Tuning a helical minibinder against a cyanobacterial NUDIX protein

The starting design is a 90-residue minibinder that lays its first two helices across a strand-rich face of a NUDIX domain-containing protein from Cyanophyceae.

Target sequence: MTTKQIRKQSKALRAALVYTRRRGTALVETPAGILLVSEDGERFSLPGGAANRNEMRIQAAIRELREETGLRAVSVQYLFCHMGGVRQRGAFLNRNHHKVFLIEAEGEPTPMQEIKAICFYQPGDSRRLSKSTRKILKRYLTLKSQEERRQSSSEAPPQ

Starting design: MSKREKAEAFEERILSKFRERVKKLPPKDRIRFASIMEAFLPDDVELESLSDEELYEFYDEIEAILEEALDTGDFDDAERKIRKFLKRYQ

Predicted complex (target, then binder):
């Protein structure tokens, strides 16, 4: 057994009660707002889901976006990662680790498979959001605001 | 700061540094850049095996290879260079 194999086995044993779910998460910005989905029609989240075995999270984000909304990705940019909080699920503790991708997509989004509703988030929206979605959206909007300030500052000011 | 936190900080430095240049790439190359960035993040077990200096060297080299790819447009070359570099950590 290699050193990496031994270390992987030790890590799994030490975390026997904690499971990290590897998520690919899609952020699709439209003129109407940022696309969110809901399985119950009450609480909204960014599209996405766990990566399958041997699936990269960028692939999972693209696949889940299509499965949940019918949208087809035409461009993807990796934004950042986000670690969700630890939650109890029966005898297990788990948490989500998101890789967040800015996706340009084609098509008209519709609720598909387990999704009951979609919406387009804008700042000031009163809808319930998952905790991770709320934090991811705040972080993304902060990045956009910083980029807009830099672009305004870099426009050639008069001498 | 944990190894995970340090790795994520380096990754975010690279993403932030190149964000505007990546936006100007054709869609296929934007996807390719994102795939390369994601593919080479070490898992928790691999992070435990790296020293702080090895972690710094790892992300510094990834950044340099990606900057060259942005200059040339050759992301196949970038992936080959990164995979060759990663053999040091096998």
């Amino acid at each position: 057994m290699t050193t990496k194999q031994i270390r992987k086995q030790s890590k799994a044993l030490r975390a026997a009660l904690v499971y990290t779910r590897r998520r690919g998460t899609a952020l699709v910005e439209t003129p109407a707002g940022i696309l969110l989905v809901s399985e119950d029609g009450e609480r909204f989240s960014l599209p996405g889901g766990a990566a399958n075995r041997n699936e990269m999270r960028i692939q999972a984000a693209i696949r889940e976006l299509r499965e949940e909304t019918g949208l087809r990705a035409v461009s993807v940019q990796y934004l950042f990662c986000h670690m969700g909080g630890v939650r109890q699920r029966g005898a297990f503790l788990n948490r989500n680790h998101h890789k967040v991708f800015l996706i340009e997509a084609e098509g008209e989004p519709t609720p598909m498979q387990e999704i009951k509703a979609i919406c387009f988030y804008q700042p000031g929206d009163s809808r319930r959001l998952s905790k991770s979605t709320r934090k991811i959206l705040k972080r993304y909007l902060t990045l956009k605001s910083q980029e807009e300030r830099r672009q305004s500052s870099s426009e050639a000011p008069p001498q | 700061m944990s190894k995970r936190e340090k790795a994520e900080a380096f990754e975010e430095r690279i993403l932030s540094k190149f964000r505007e240049r990546v936006k100007k790439l054709p869609p296929k190359d934007r996807i390719r850049f994102a795939s390369i960035m994601e593919a080479f993040l070490p898992d928790d077990v691999e992070l435990e095996s790296l020293s702080d200096e090895e972690l710094y060297e790892f992300y510094d080299e990834i950044e340099a290879i990606l900057e060259e790819a942005l200059d040339t447009g050759d992301f196949d070359d970038a992936e080959r260079k990164i995979r060759k570099f990663l053999k040091r950590y096998q």

Helix 1 of the binder runs over target Gln77, Tyr78 and Cys81 and reaches a target helix bearing Arg139, Leu143 and Glu147. Helix 2 covers target Ser75 and Val76 and extends to Met56, Arg57 and Lys99. All structures here, and all effects on binding, are computed rather than measured. Each round mutates the best design so far and is compared with it.

Round 1 makes R30K in helix 2, where arginine hydrogen-bonds to target Ser75 and forms a salt bridge with target Glu104. The variant far outperforms the start in silico and is kept. Lysine retains the salt bridge without the hydrogen bond, and binder Glu11 gains a salt bridge to target Lys99. The slimmer cation may let the helices settle more favorably.

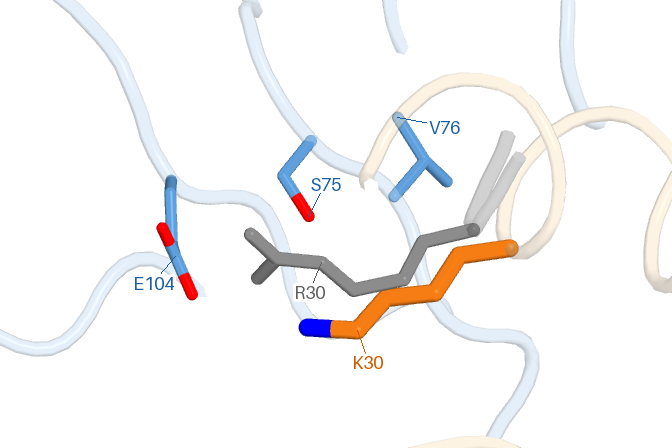
R30K beside target Ser75, Val76 and Glu104, with the old side chain gray, the new one orange and target residues blue. Here and below, any dashes link polar atoms that lie close in one sampled model; the text goes by what most predictions agree on, which may be fewer bonds.

Round 2 tries P27G, removing a helix 2 proline that rests against target Ser75. The mutation is expected to hurt and is dropped. Glycine only grazes target Val74 and Ser75, probably giving up both the ring's packing surface and its rigidity.

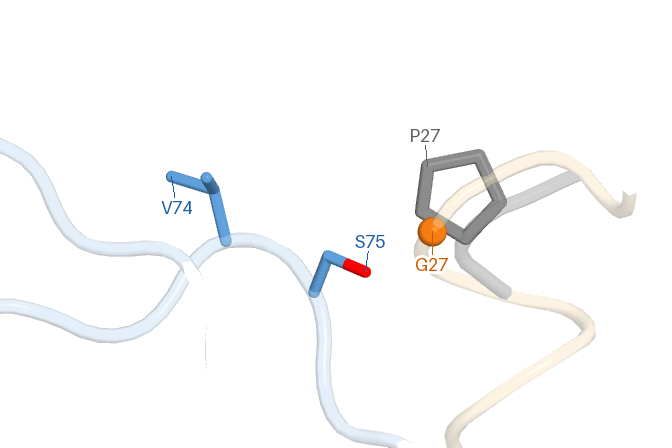
P27G with target Val74 and Ser75.

Round 3 introduces E38L. This helix 2 glutamate lies against target Met56 and Arg57 and hydrogen-bonds to the backbone of Arg57 and Ile58. The variant underperforms badly in silico, with no reliable binding pose. Leucine cannot accept hydrogen bonds from backbone amides, which likely leaves those groups without a partner.

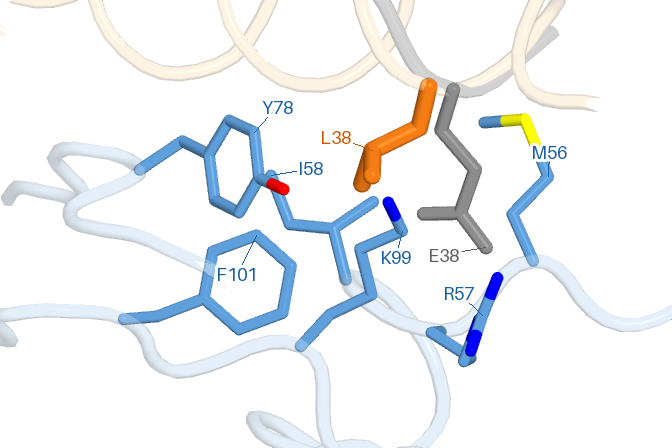
E38L among target Met56, Arg57, Ile58 and Lys99.

In round 4, K23Y replaces a helix 1 lysine that now only brushes target Gln77 and Glu147. Predicted binding is essentially unchanged, and lysine stays. Tyrosine finds target Leu102, but this contact brings no evident net gain.

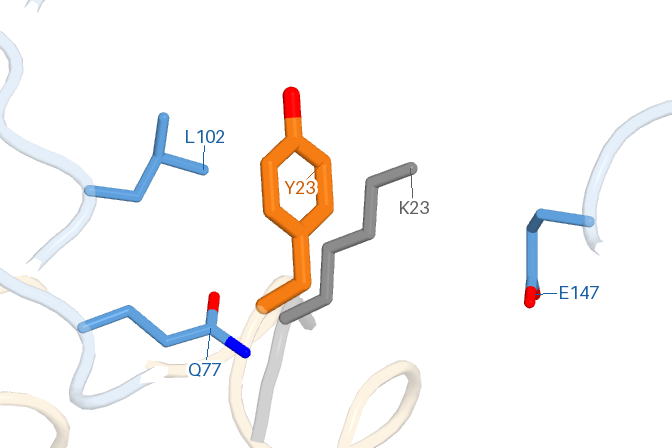
K23Y near target Gln77, Leu102 and Glu147.

Round 5 combines R19E+P27A+E38R. Binder Arg19 hydrogen-bonds with target Gln77 and the Leu79 backbone and leans on Leu143; Pro27 meets target Ser75, and Glu38 holds the target backbone at Arg57 and Ile58. The set is expected to hurt greatly, and the complex cannot be modelled with confidence. Both charge reversals are suspect, since each puts like charges close together, but their effects cannot be separated.

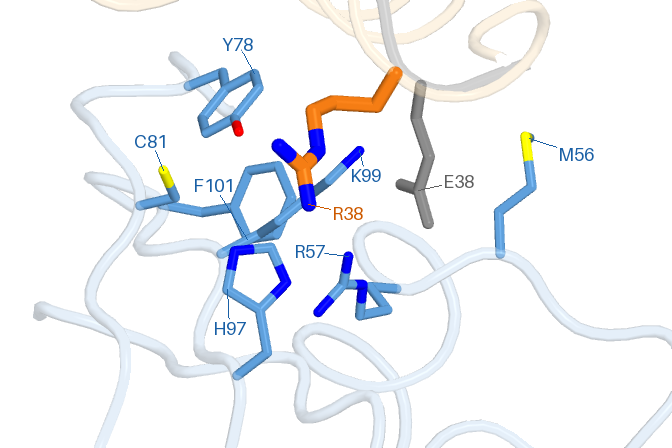
E38R overlaid on the earlier pose, near target Met56, Arg57 and Lys99.

Round 6 tests E8Q+I31Q+E38Q. Binder Glu8 touches target Cys81 and hydrogen-bonds to His97, Ile31 sits on target Val76, and Glu38 binds the backbone around target Arg57. In silico the variant underperforms by a wide margin and has no dependable pose. It removes negative charges and makes a hydrophobic contact polar, and any of these could be responsible.

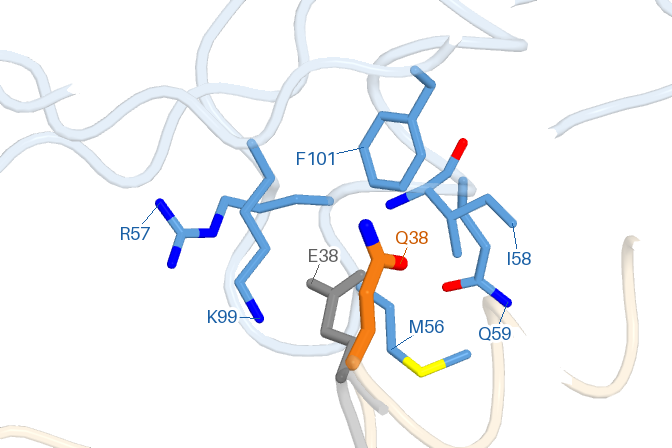
E38Q overlaid on the earlier pose, near target Arg57, Ile58 and Lys99.

Round 7 makes E11V in helix 1. The glutamate both packs against and hydrogen-bonds to target Tyr78, and pairs with target Lys99. Valine is expected to hurt severely, and no convincing pose emerges. Its short, nonpolar side chain can make neither polar interaction.

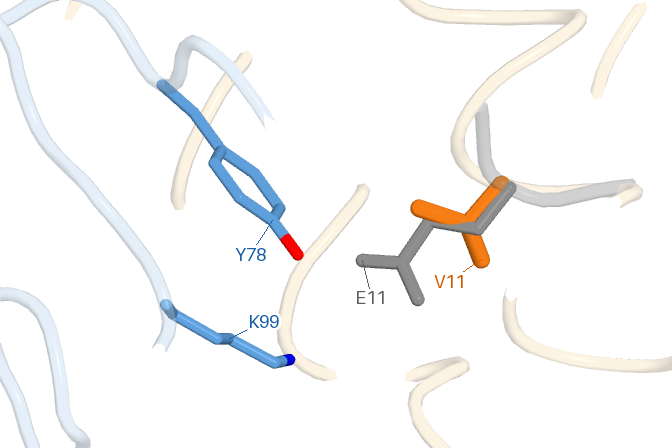
E11V overlaid on the earlier pose, with target Tyr78 and Lys99.

Round 8 gives the same glutamate, the partner of target Tyr78 and Lys99, a smaller change: E11D. This variant also underperforms heavily in silico. Aspartate scarcely reaches Tyr78, and hydrogen bonds from binder Glu8 to target His97 and binder Arg19 to target Gln77 disappear. Charge alone appears insufficient; the site seems to need glutamate's length too.

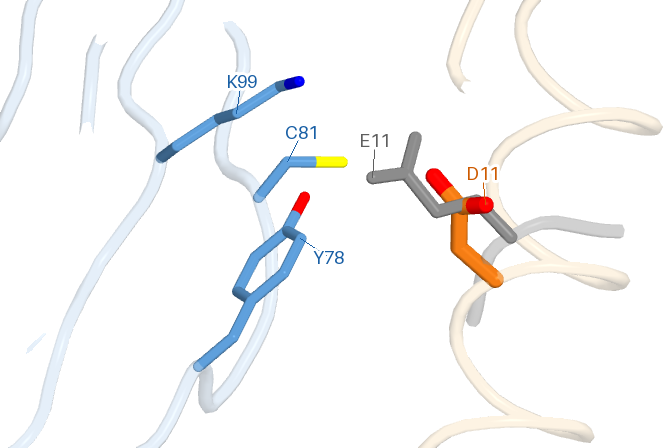
E11D with target Tyr78, Cys81 and Lys99.

Round 9 substitutes K30W at the lysine paired with target Glu104. A large predicted loss follows: the variant underperforms and its placement becomes uncertain. Tryptophan cannot form the salt bridge available to lysine or arginine, and its bulk may crowd the neighboring strand.

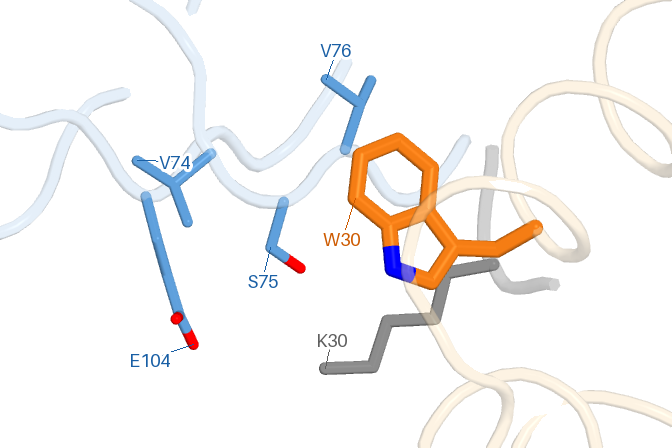
K30W beside target Val74, Ser75, Val76 and Glu104.

Round 10 makes L50F, at a loop residue with no lasting target contact. The mutation is expected to help and is carried forward. Phenylalanine also stays off the target, yet binder Glu12 now packs on target Cys81 and hydrogen-bonds to its backbone, and binder Ile31 reaches target Ile58. Binder Glu38 loses its bond to the Ile58 backbone. The effect is presumably indirect, perhaps through the binder's internal packing.

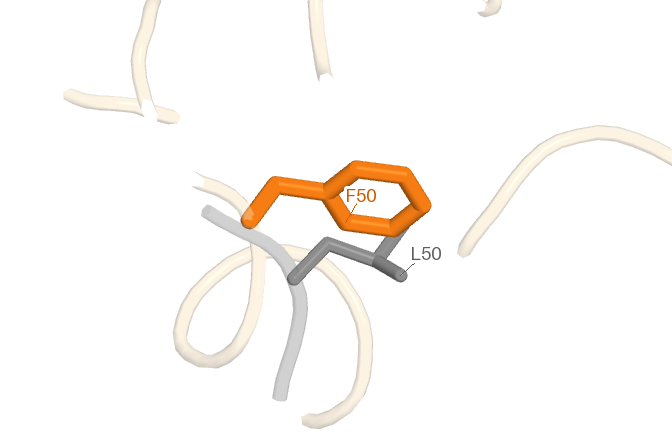
L50F, with no target residue close enough to draw.

Round 11 tries E79L in helix 4, likewise away from the interface. It underperforms sharply in silico. Leucine makes no steady target contact. Binder Glu38 regains the target Ile58 backbone but loses a salt bridge to target Arg22, while binder Glu12 loses the target Cys81 backbone and binder Ser35 leaves target Met56. The contacts do not explain how so remote a mutation causes this.

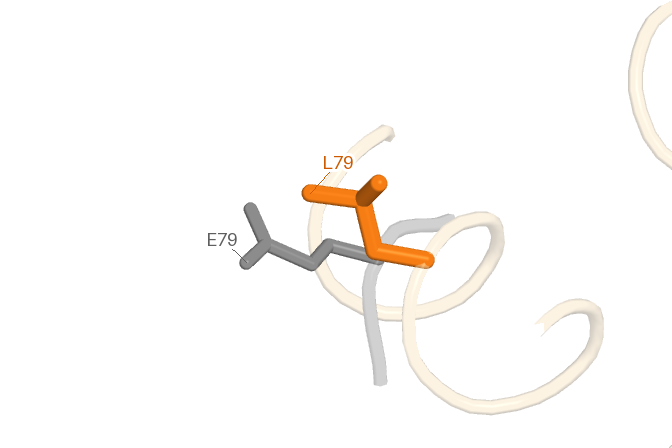
E79L, with no target residue within drawing range.

Round 12 applies E11I+E20T+V22L to helix 1. Glu11 engages target Tyr78 and Lys99, Glu20 lies near the like-charged target Glu147, and Val22 touches target Gln77. Together the mutations are expected to hurt a great deal, leaving no trustworthy pose. Losing Glu11 could suffice, given rounds 7 and 8, so little can be said about the other two.

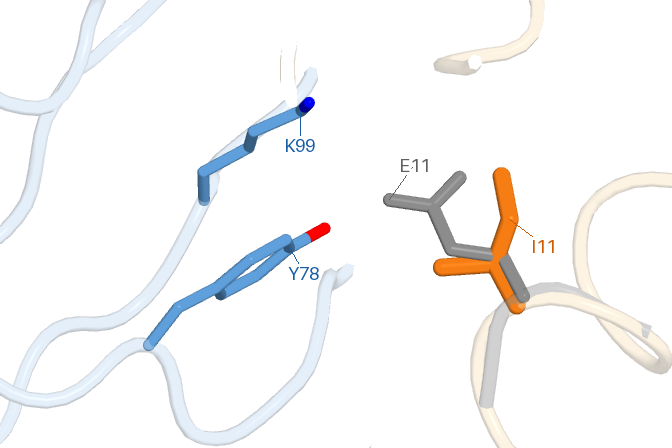
E11I overlaid on the earlier pose, with target Tyr78 and Lys99.

Round 13 combines E12Q+L15K+R19K. Binder Glu12 bridges target Cys81 and Arg139, Leu15 packs against target Tyr78, and Arg19 contacts target Gln77, Leu143 and Glu147. The variant strongly underperforms in silico and fails to dock convincingly. A charged lysine against the tyrosine ring may be costly, but this round cannot apportion the loss.

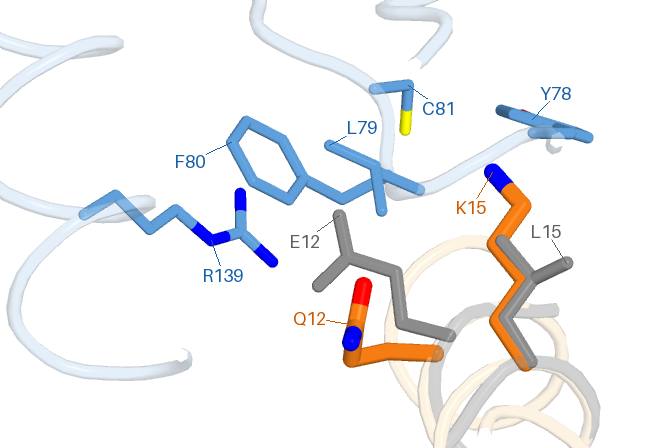
L15K and E12Q overlaid on the earlier pose, with target Tyr78, Phe80, Cys81 and Arg139.

Round 14 isolates E12Q, at the glutamate that binds the target Cys81 backbone and forms a salt bridge with Arg139. It is expected to hurt, though less than the triple mutation. Glutamine keeps only a hydrogen bond to Arg139. Binder Glu38 recovers the target Ile58 backbone, but binder Glu11, Arg19 and Lys30 each lose a polar contact. A neutral amide seems a weaker anchor than the carboxylate.

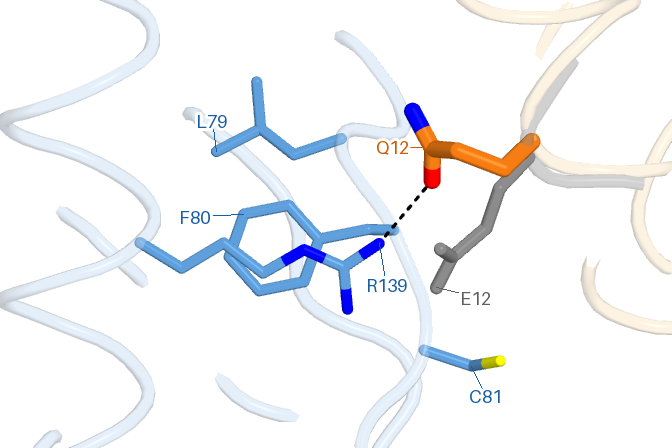
E12Q with target Phe80, Cys81 and Arg139.

Round 15 isolates R19K. Arginine here makes a backbone hydrogen bond with target Gln77, packs on Leu143 and pairs with Glu147. Lysine underperforms drastically in silico, with no settled pose, so it alone could account for round 13. Since the charge is preserved, arginine's reach and broad guanidinium group probably matter. The same swap was favorable at position 30: whether a mutation is conservative depends on its site.

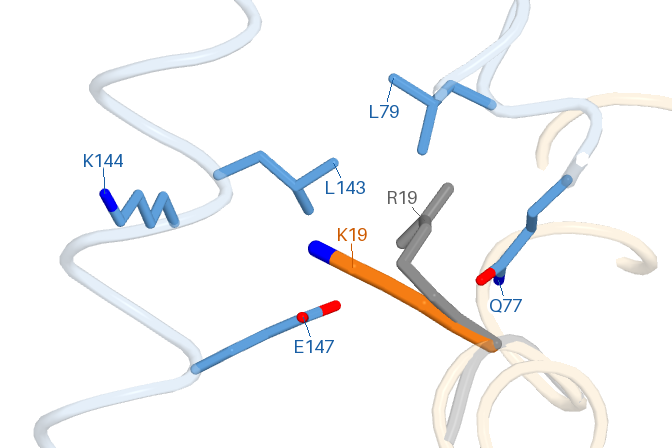
R19K overlaid on the earlier pose, near target Gln77, Leu79, Leu143 and Glu147.

Round 16 makes E12Y, again replacing the partner of target Cys81 and Arg139. It is expected to hurt substantially, and no reliable complex is predicted. Like glutamine, tyrosine lacks the charge, and its large ring may also fit poorly.

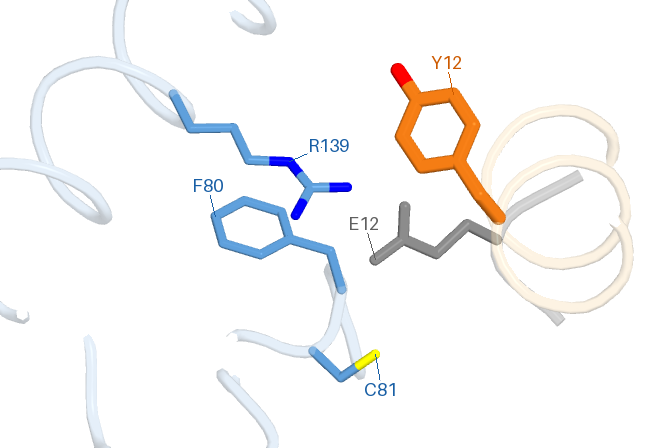
E12Y overlaid on the earlier pose, with target Phe80, Cys81 and Arg139.

Round 17 introduces E38D+D44P+Y56V. Binder Glu38 forms salt bridges with target Arg22 and Arg57, binds the Arg57 backbone and touches Met56 and Lys99. Loop residue Asp44 just skims target Thr20, and helix 3 residue Tyr56 has no steady contact. The variant outperforms the best design so far in silico, and all three mutations are kept.

The pose shifts. Asp38 hydrogen-bonds to the backbone of target Arg57 and Ile58 and engages Lys99 through a salt bridge and a backbone hydrogen bond. Pro44 grazes target His97, while Val56 remains off the target. Binder Asp43 gains a salt bridge to target Arg57, and binder Ile31 and Ala34 gain packing on target Ser75 and Gln77. Binder Glu8 leaves target Cys81 and His97, and Glu11 gives up Lys99. A shorter acid may suit this basic site, but no single mutation can be credited.

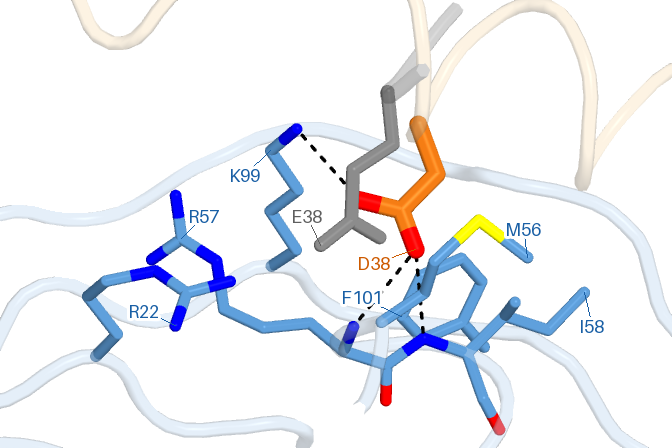
E38D among target Arg22, Arg57, Ile58 and Lys99.

Round 18 makes F33N, at a helix 2 residue with no persistent target contact. The variant performs about equally in silico, and phenylalanine is retained. Asparagine does not engage the target either, and a new contact between binder Asp38 and target Met56 brings no clear benefit.

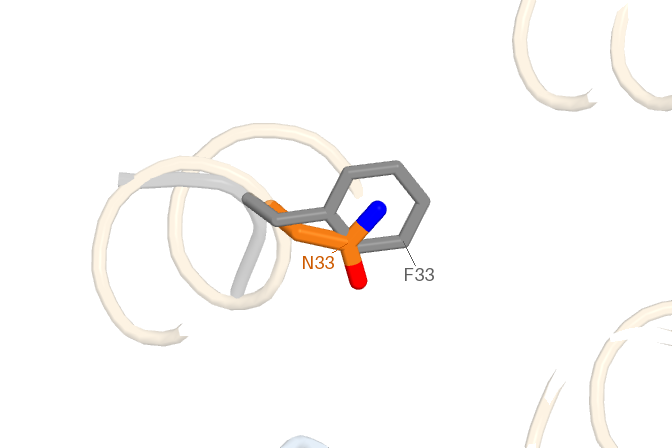
F33N, with no target residue near enough to show.

The best design overall comes from round 17 and carries R30K+E38D+D44P+L50F+Y56V. It far outperforms the start in silico, and its interface is predicted with confidence.

Final design: MSKREKAEAFEERILSKFRERVKKLPPKDKIRFASIMDAFLPDPVELESFSDEELVEFYDEIEAILEEALDTGDFDDAERKIRKFLKRYQ

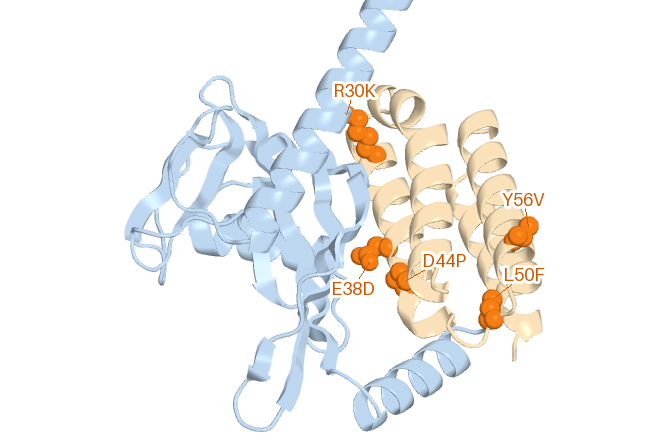
The final complex, with the target pale blue, the binder pale orange and side chains that differ from the start as orange spheres.

Against this target, the predictions favor charged anchors of the right length around a modest patch of packing. On binder helix 1, they favor glutamate at 11 for target Tyr78, glutamate at 12 for target Arg139, and arginine at 19 for target Gln77, Leu79 and Leu143. On helix 2, they favor proline at 27 against target Ser75, lysine at 30 for target Glu104, and an acid at 38 for the target's Arg57 and Ile58 backbone and Lys99. Binder Leu15, Val22, Ile31, Ala34 and Met37 supply nonpolar packing along target residues 75 to 80, though none was tested alone.

The predictions disfavor hydrophobic or aromatic replacements for the charged anchors, shortening Glu11, neutralizing Glu12 and exchanging Arg19 for lysine. Binder positions 23 and 33 each tolerate the substitution tried, but positions 50 and 79 show that residues away from the target can move predicted binding in either direction.